# Nanobody binding to a bacterial nucleotidyltransferase domain

The target is a bacterial protein containing a nucleotidyltransferase domain. The site spans a helical surface and neighbouring strands, mixing hydrophobic and charged side chains.

Target sequence: MVENQTGQPDQAEPRRYDALAAAEHIPEMVDRIVAAFDPAKIILFGSHARGDAHRWSDVDLLVVFDEAVDIREMTVAIRRVLRDIPAPKDIVVTDTAHLAEHGREIGTVFRPALRTGRVLYERT

Starting nanobody: QVQLQESGGGLVQAGGSLRLSCAASGNIRSLKLMGWYRQAPGKEREFVAAIFGDTFAIYADSVKGRFTISRDNAKNTVYLQMNSLKPEDTAVYYCASPGLGYWGQGTQVTVSS

Every structure and every effect on binding here comes from computation, not from measurement. Numbering is sequential along each chain and follows no antibody scheme.

At the start, the binder's L33, F47, F52 and I58 cover the helical surface from target A23 to V30. Binder F52 also reaches target L120, and binder F56 lies against target L44, R118 and L120. CDR3 meets target D31. Swaps are always in the binder, and each variant is compared with the working design, the best one so far.

## CDR2 and CDR3 along the helical surface

G53I+I58T+P98L is predicted to impair binding severely. Beforehand, G53 in CDR2 has no steady contact, I58 rests on target A23 and I26, and P98 in CDR3 touches target D31. The variant cannot be placed reliably. Threonine may suit the nonpolar patch poorly, but no single swap can be blamed.

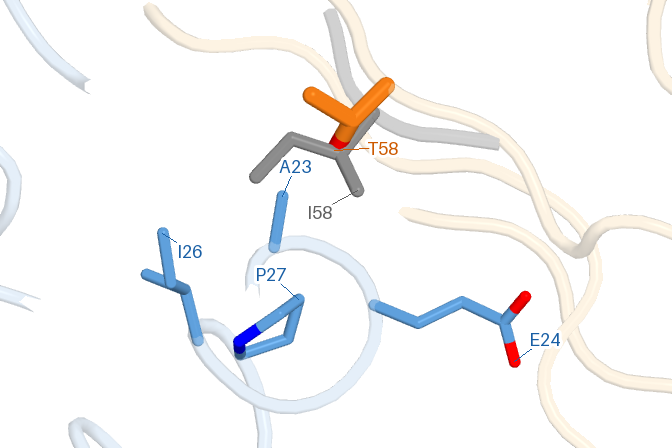
I58T laid onto the earlier pose, with the old side chain gray, the new one orange, and target A23, E24, I26 and P27 blue. Here and below, any dashes link polar atoms that lie close in one sampled model; some don't hold up in repeat predictions, and the text doesn't count them.

With P98N, predicted affinity is higher. Where proline only leans on target D31, asparagine hydrogen-bonds to it and also touches target P27. An amide can donate to a carboxylate as proline cannot, which may explain the gain. The pose also shifts, taking binder F52 off target I26 and onto target L44 and R118. This becomes the working design.

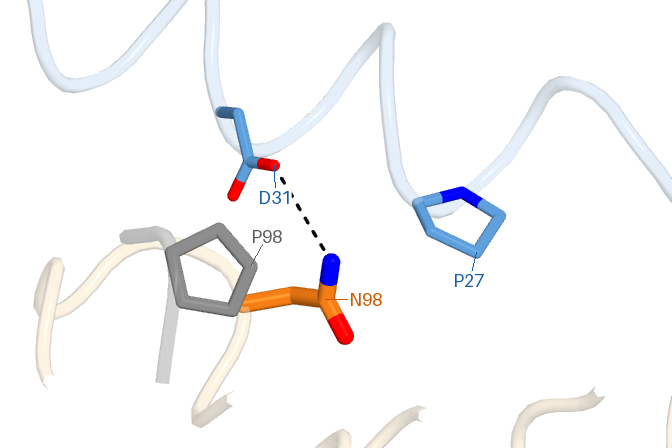
P98N beside target P27 and D31.

D54S, in CDR2, is predicted to be deleterious. Neither side chain contacts the target steadily, so there is no direct explanation. Elsewhere, binder K32 loses target V119 and binder I58 loses target E24.

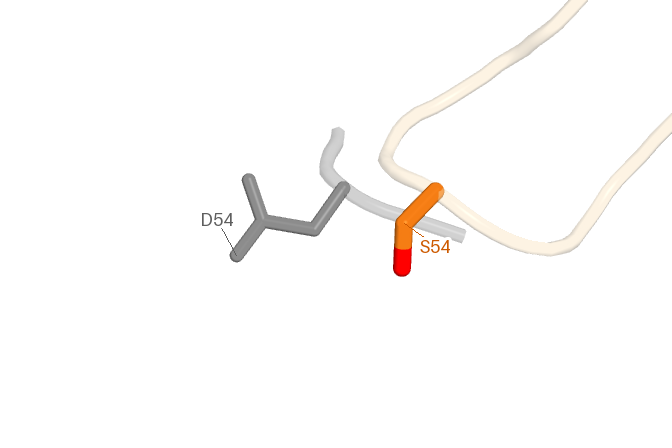
D54S, with no target residue near enough to draw.

G99L, in CDR3, lowers predicted affinity. Leucine keeps glycine's backbone hydrogen bond to target D31 and adds packing against target D31 and V34. However, the pose shifts, and although CDR2 gains contacts, CDR1 loses those with target V30, V119 and L120. Packing gained in one place may cost more in another.

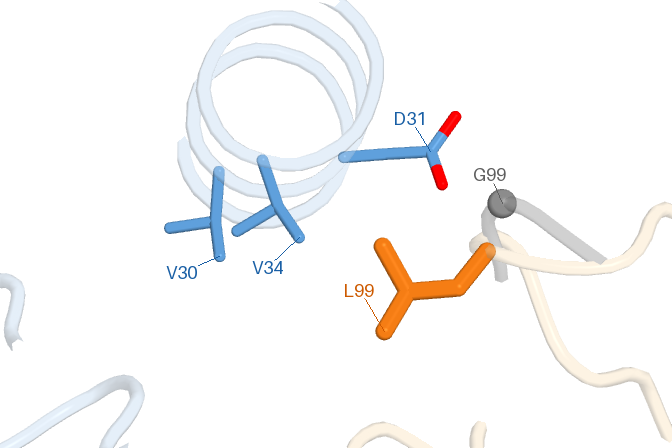
G99L near target V30, D31 and V34, with the old binder laid onto the new pose.

The smaller swap G99A is predicted to be strongly deleterious. No dependable pose emerges, so the fate of the bond to target D31 is unknown. Since alanine fares worse than leucine, bulk alone is not the explanation; the loop may need glycine's backbone freedom.

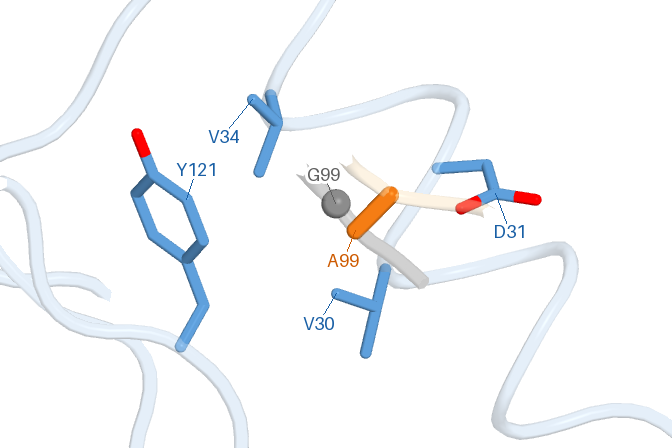
G99A with target V30, D31, V34 and Y121.

## The hydrophobic centre and its CDR2 border

For L33A+F52L+A57S, predicted affinity is lower. In CDR1, L33 touches target P27, V30 and L120, whereas alanine reaches only P27. In CDR2, F52 lies on target L44, R118 and L120; leucine, in a different pose, keeps L120 and otherwise meets target I26, P27 and V30. Position 57 has no steady contact either way. Shrinking two central side chains plausibly loosens the fit, though their effects cannot be separated.

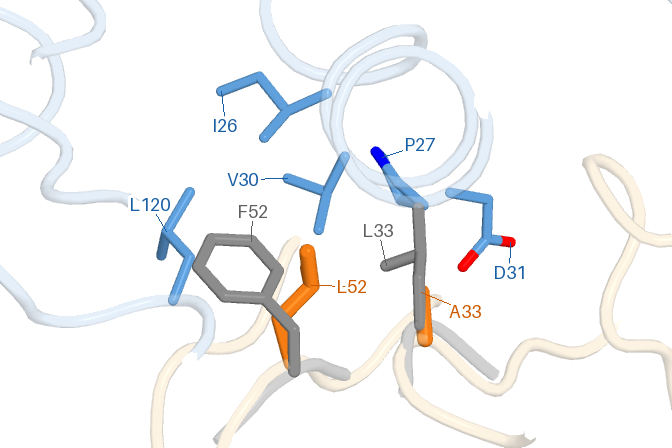
F52L and L33A among target I26, P27, V30, D31 and L120, with the old binder laid onto the new pose.

T55S is predicted to be neutral. This CDR2 position makes no lasting contact before or after, so threonine's methyl group seems dispensable. The working design keeps T55.

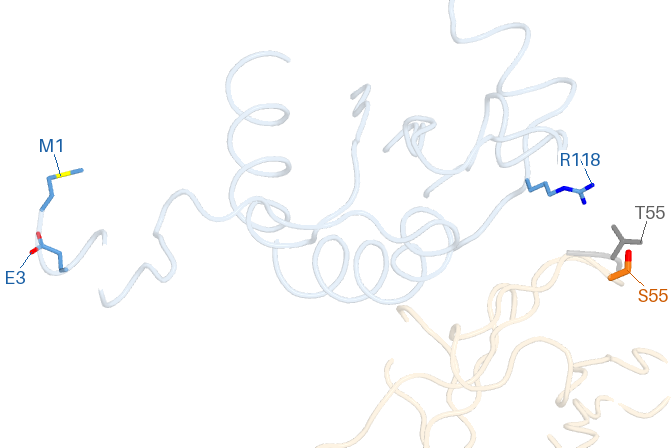
T55S with target M1, E3 and R118.

Y59L leaves predicted affinity about the same. Both side chains merely graze target E24, suggesting that this CDR2 ring adds little to the interface. The swap is not adopted.

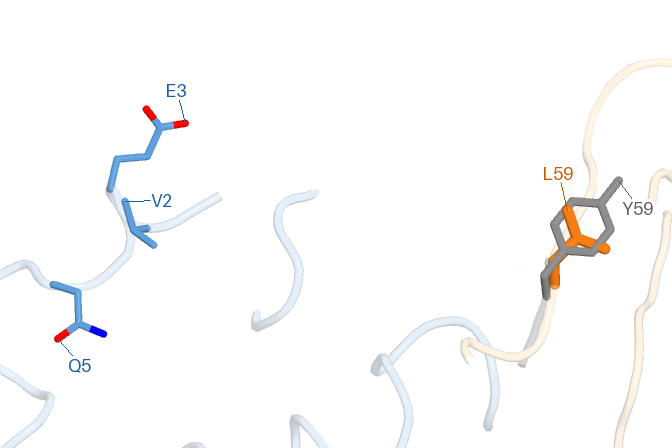
Y59L with target V2, E3 and Q5.

F56W+N98T+L100F gives much lower predicted affinity. In the working design, F56 lies against target R118, N98 bonds to target D31, and L100 in CDR3 rests on target Y121. The variant has no trustworthy pose, leaving open whether the larger rings or the loss of the amide matter more.

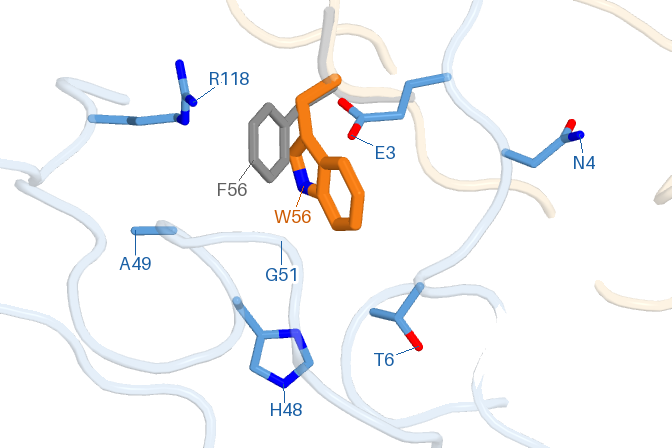
F56W laid onto the earlier pose, with target E3, N4, T6, H48, A49, G51 and R118.

F56D alone is predicted to impair binding greatly. Aspartate might seem a natural partner for target R118, yet the model finds no convincing placement. A phenyl ring can cover arginine's flat guanidinium group and aliphatic stem, and a short carboxylate probably cannot replace that surface.

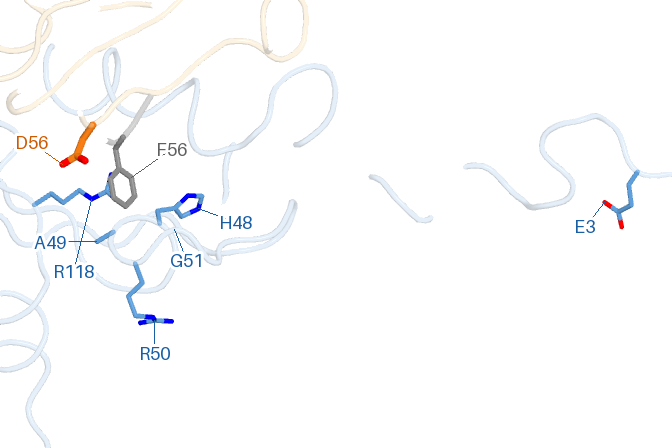
F56D with target E3, H48, A49, R50, G51 and R118.

S30R+L33M+F56Y is predicted to be highly deleterious. It alters binder S30 in CDR1, which touches target T124, along with the central L33 and the ring facing target R118. The new contacts cannot be assigned reliably. Two of the swaps look conservative, but any of the three could be responsible.

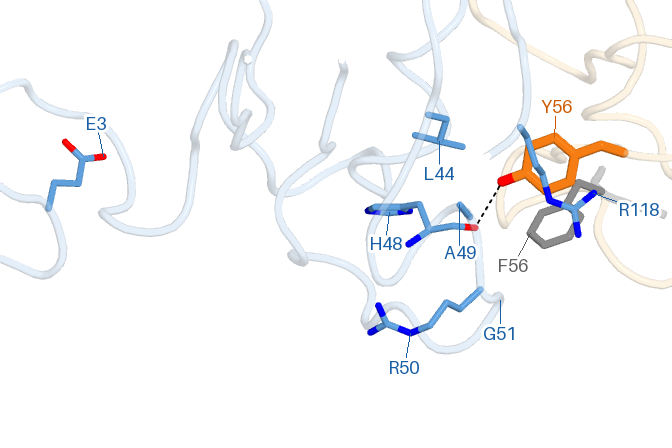
F56Y with target E3, L44, H48, A49, R50, G51 and R118.

Predicted affinity is far lower with I58N. Isoleucine covers target A23, E24 and I26, while the asparagine variant has no well-defined pose. The likely cost is placing a polar amide against a largely nonpolar patch.

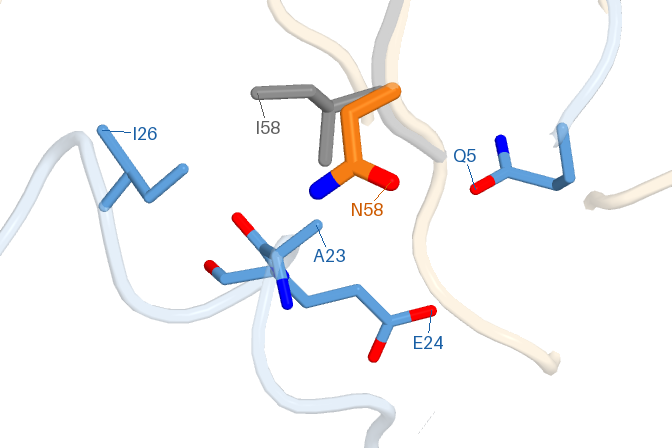
I58N laid onto the earlier pose, with target Q5, A23, E24 and I26.

## The strand edge and the neighbouring helix

I28S+K32Q+G53I is predicted to improve binding. In CDR1, Q32 keeps lysine's contacts with target V119 and L120 and adds target Y121. Positions 28 and 53 have no steady contact before or after. Binder D54 gains a salt bridge to target R118, while binder L33 loses target V30 and binder I58 loses target E24. A closer fit along the strand may underlie the gain, but no one swap can be credited. All three enter the working design.

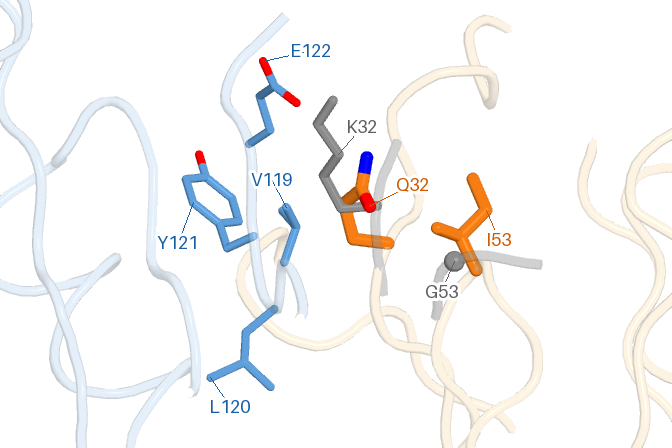
K32Q and G53I with target V119, L120, Y121 and E122.

On this background, G99L is again predicted to be deleterious. The backbone bond to target D31 survives, and leucine adds packing with target D31, V34 and Y121. The pose shifts, however, and despite some new contacts, binder Q32, L33 and F52 lose target V119, L120 and L44 respectively. Once more, accommodating leucine seems to disturb CDR1.

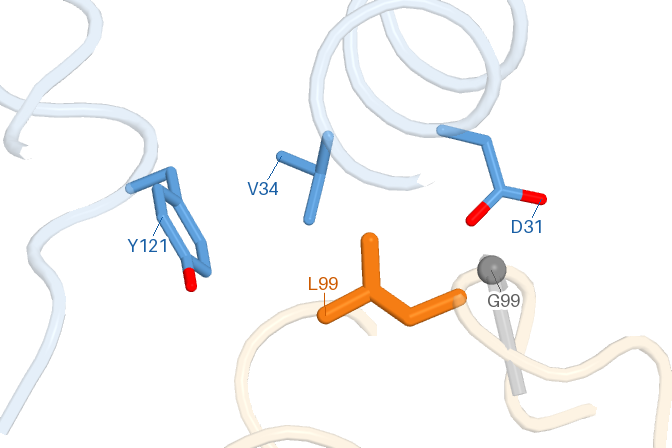
G99L near target D31, V34 and Y121, with the old binder laid onto the new pose.

D54S+I58V+N98I lowers predicted affinity sharply. Position 54 trades its salt bridge with target R118 for packing on target V119 and a hydrogen bond to that residue's backbone. Position 58 moves from target A23 to P27 as the pose shifts. I98 lacks asparagine's bond and only brushes target P27 and D31. This variant alone cannot show which loss matters.

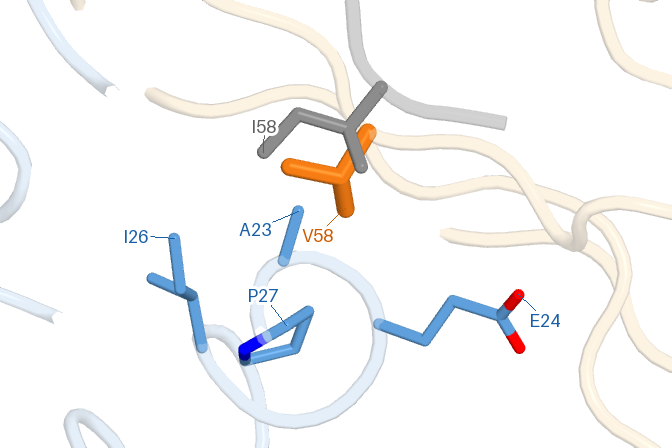
I58V with target A23, E24, I26 and P27.

Q32M is predicted to be neutral. Methionine touches target V119, L120 and Y121 just as glutamine does, so reach may matter more here than polarity. Q32 stays.

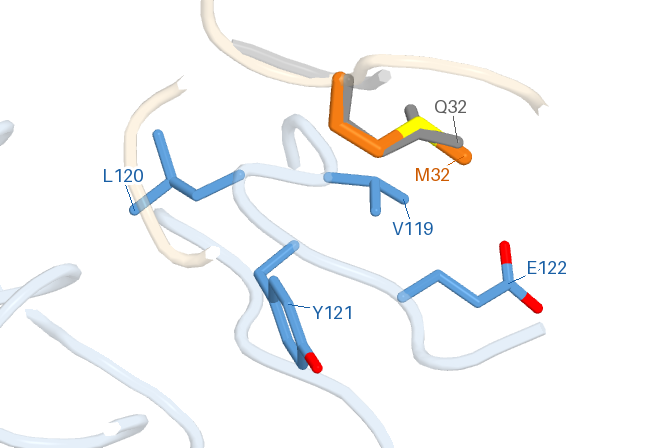
Q32M alongside target V119, L120, Y121 and E122.

## The CDR3 loop

N98I by itself is predicted to be beneficial. Isoleucine gives up the hydrogen bond to target D31, keeps target P27 and gains target V30, although binder Q32 loses target Y121 and binder L33 loses target P27. Covering hydrophobic surface may be worth more than a hydrogen bond that competes with water. The swap joins the working design. It also suggests that the loss with D54S+I58V+N98I arises from one or both CDR2 swaps, or from their combination with I98.

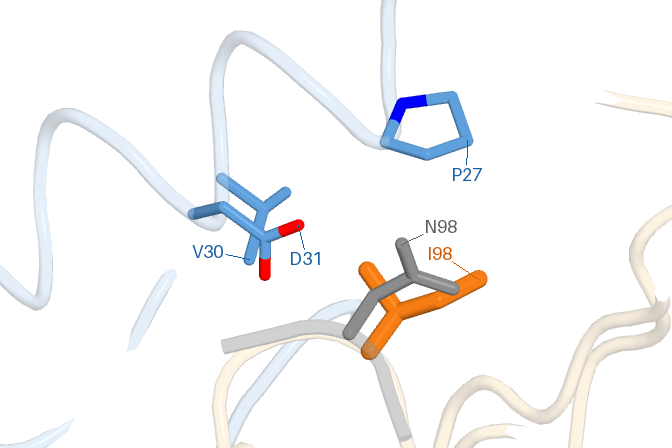
N98I with target P27, V30 and D31.

G101K is predicted to impair binding. Neither residue has a steady target partner, so the contacts do not explain the result. An effect on CDR3 shape is possible, and glycine stays.

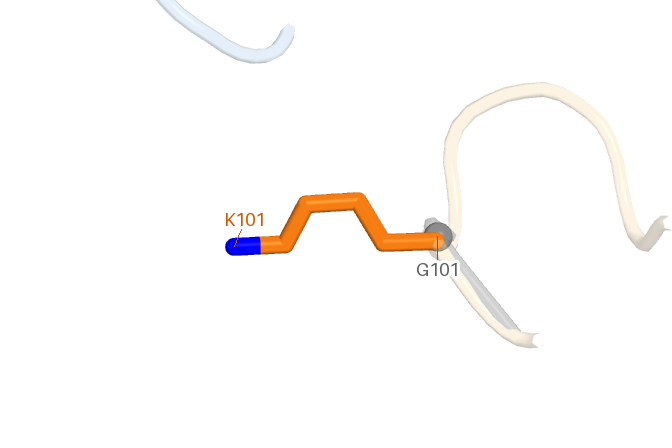
G101K, with no target residue near enough to draw.

## What this target wants from a binder

The best design carries I28S+K32Q+G53I+P98I. Its predicted affinity is far higher than that of the start, and its interface is modelled with confidence.

Final sequence: QVQLQESGGGLVQAGGSLRLSCAASGNSRSLQLMGWYRQAPGKEREFVAAIFIDTFAIYADSVKGRFTISRDNAKNTVYLQMNSLKPEDTAVYYCASIGLGYWGQGTQVTVSS

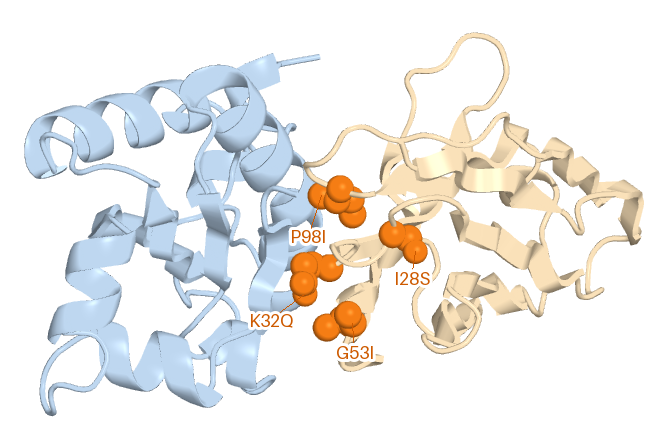
The whole final complex, with the target pale blue, the binder pale orange, and side chains that differ from the start as orange spheres.

On the helical surface, the predictions favor hydrophobic side chains: binder I58 on target A23, binder I98 on target P27 and V30, and the unvaried framework F47 on target E24 and P27. Binder position 99 does best as glycine, whose backbone bonds to target D31.

On the strands, they favor leucine at binder 33 against target L120, phenylalanine at 52 across target L44 and R118 to L120, and phenylalanine at 56 against target R118, with binder D54 supplying the opposite charge. Binder L100 covers target Y121 and T124. Binder position 32 accepts glutamine or methionine beside target V119, and positions 55 and 59 tolerate the swaps tried.

The predictions disfavor aspartate at binder 56, asparagine at 58, serine at 54, and the tested replacements of glycines 99 and 101. Shrinking binder L33 and F52 together also looks unfavorable. Added contacts are no guarantee of higher predicted affinity, especially when they come with a shift that pulls CDR1 off its partners.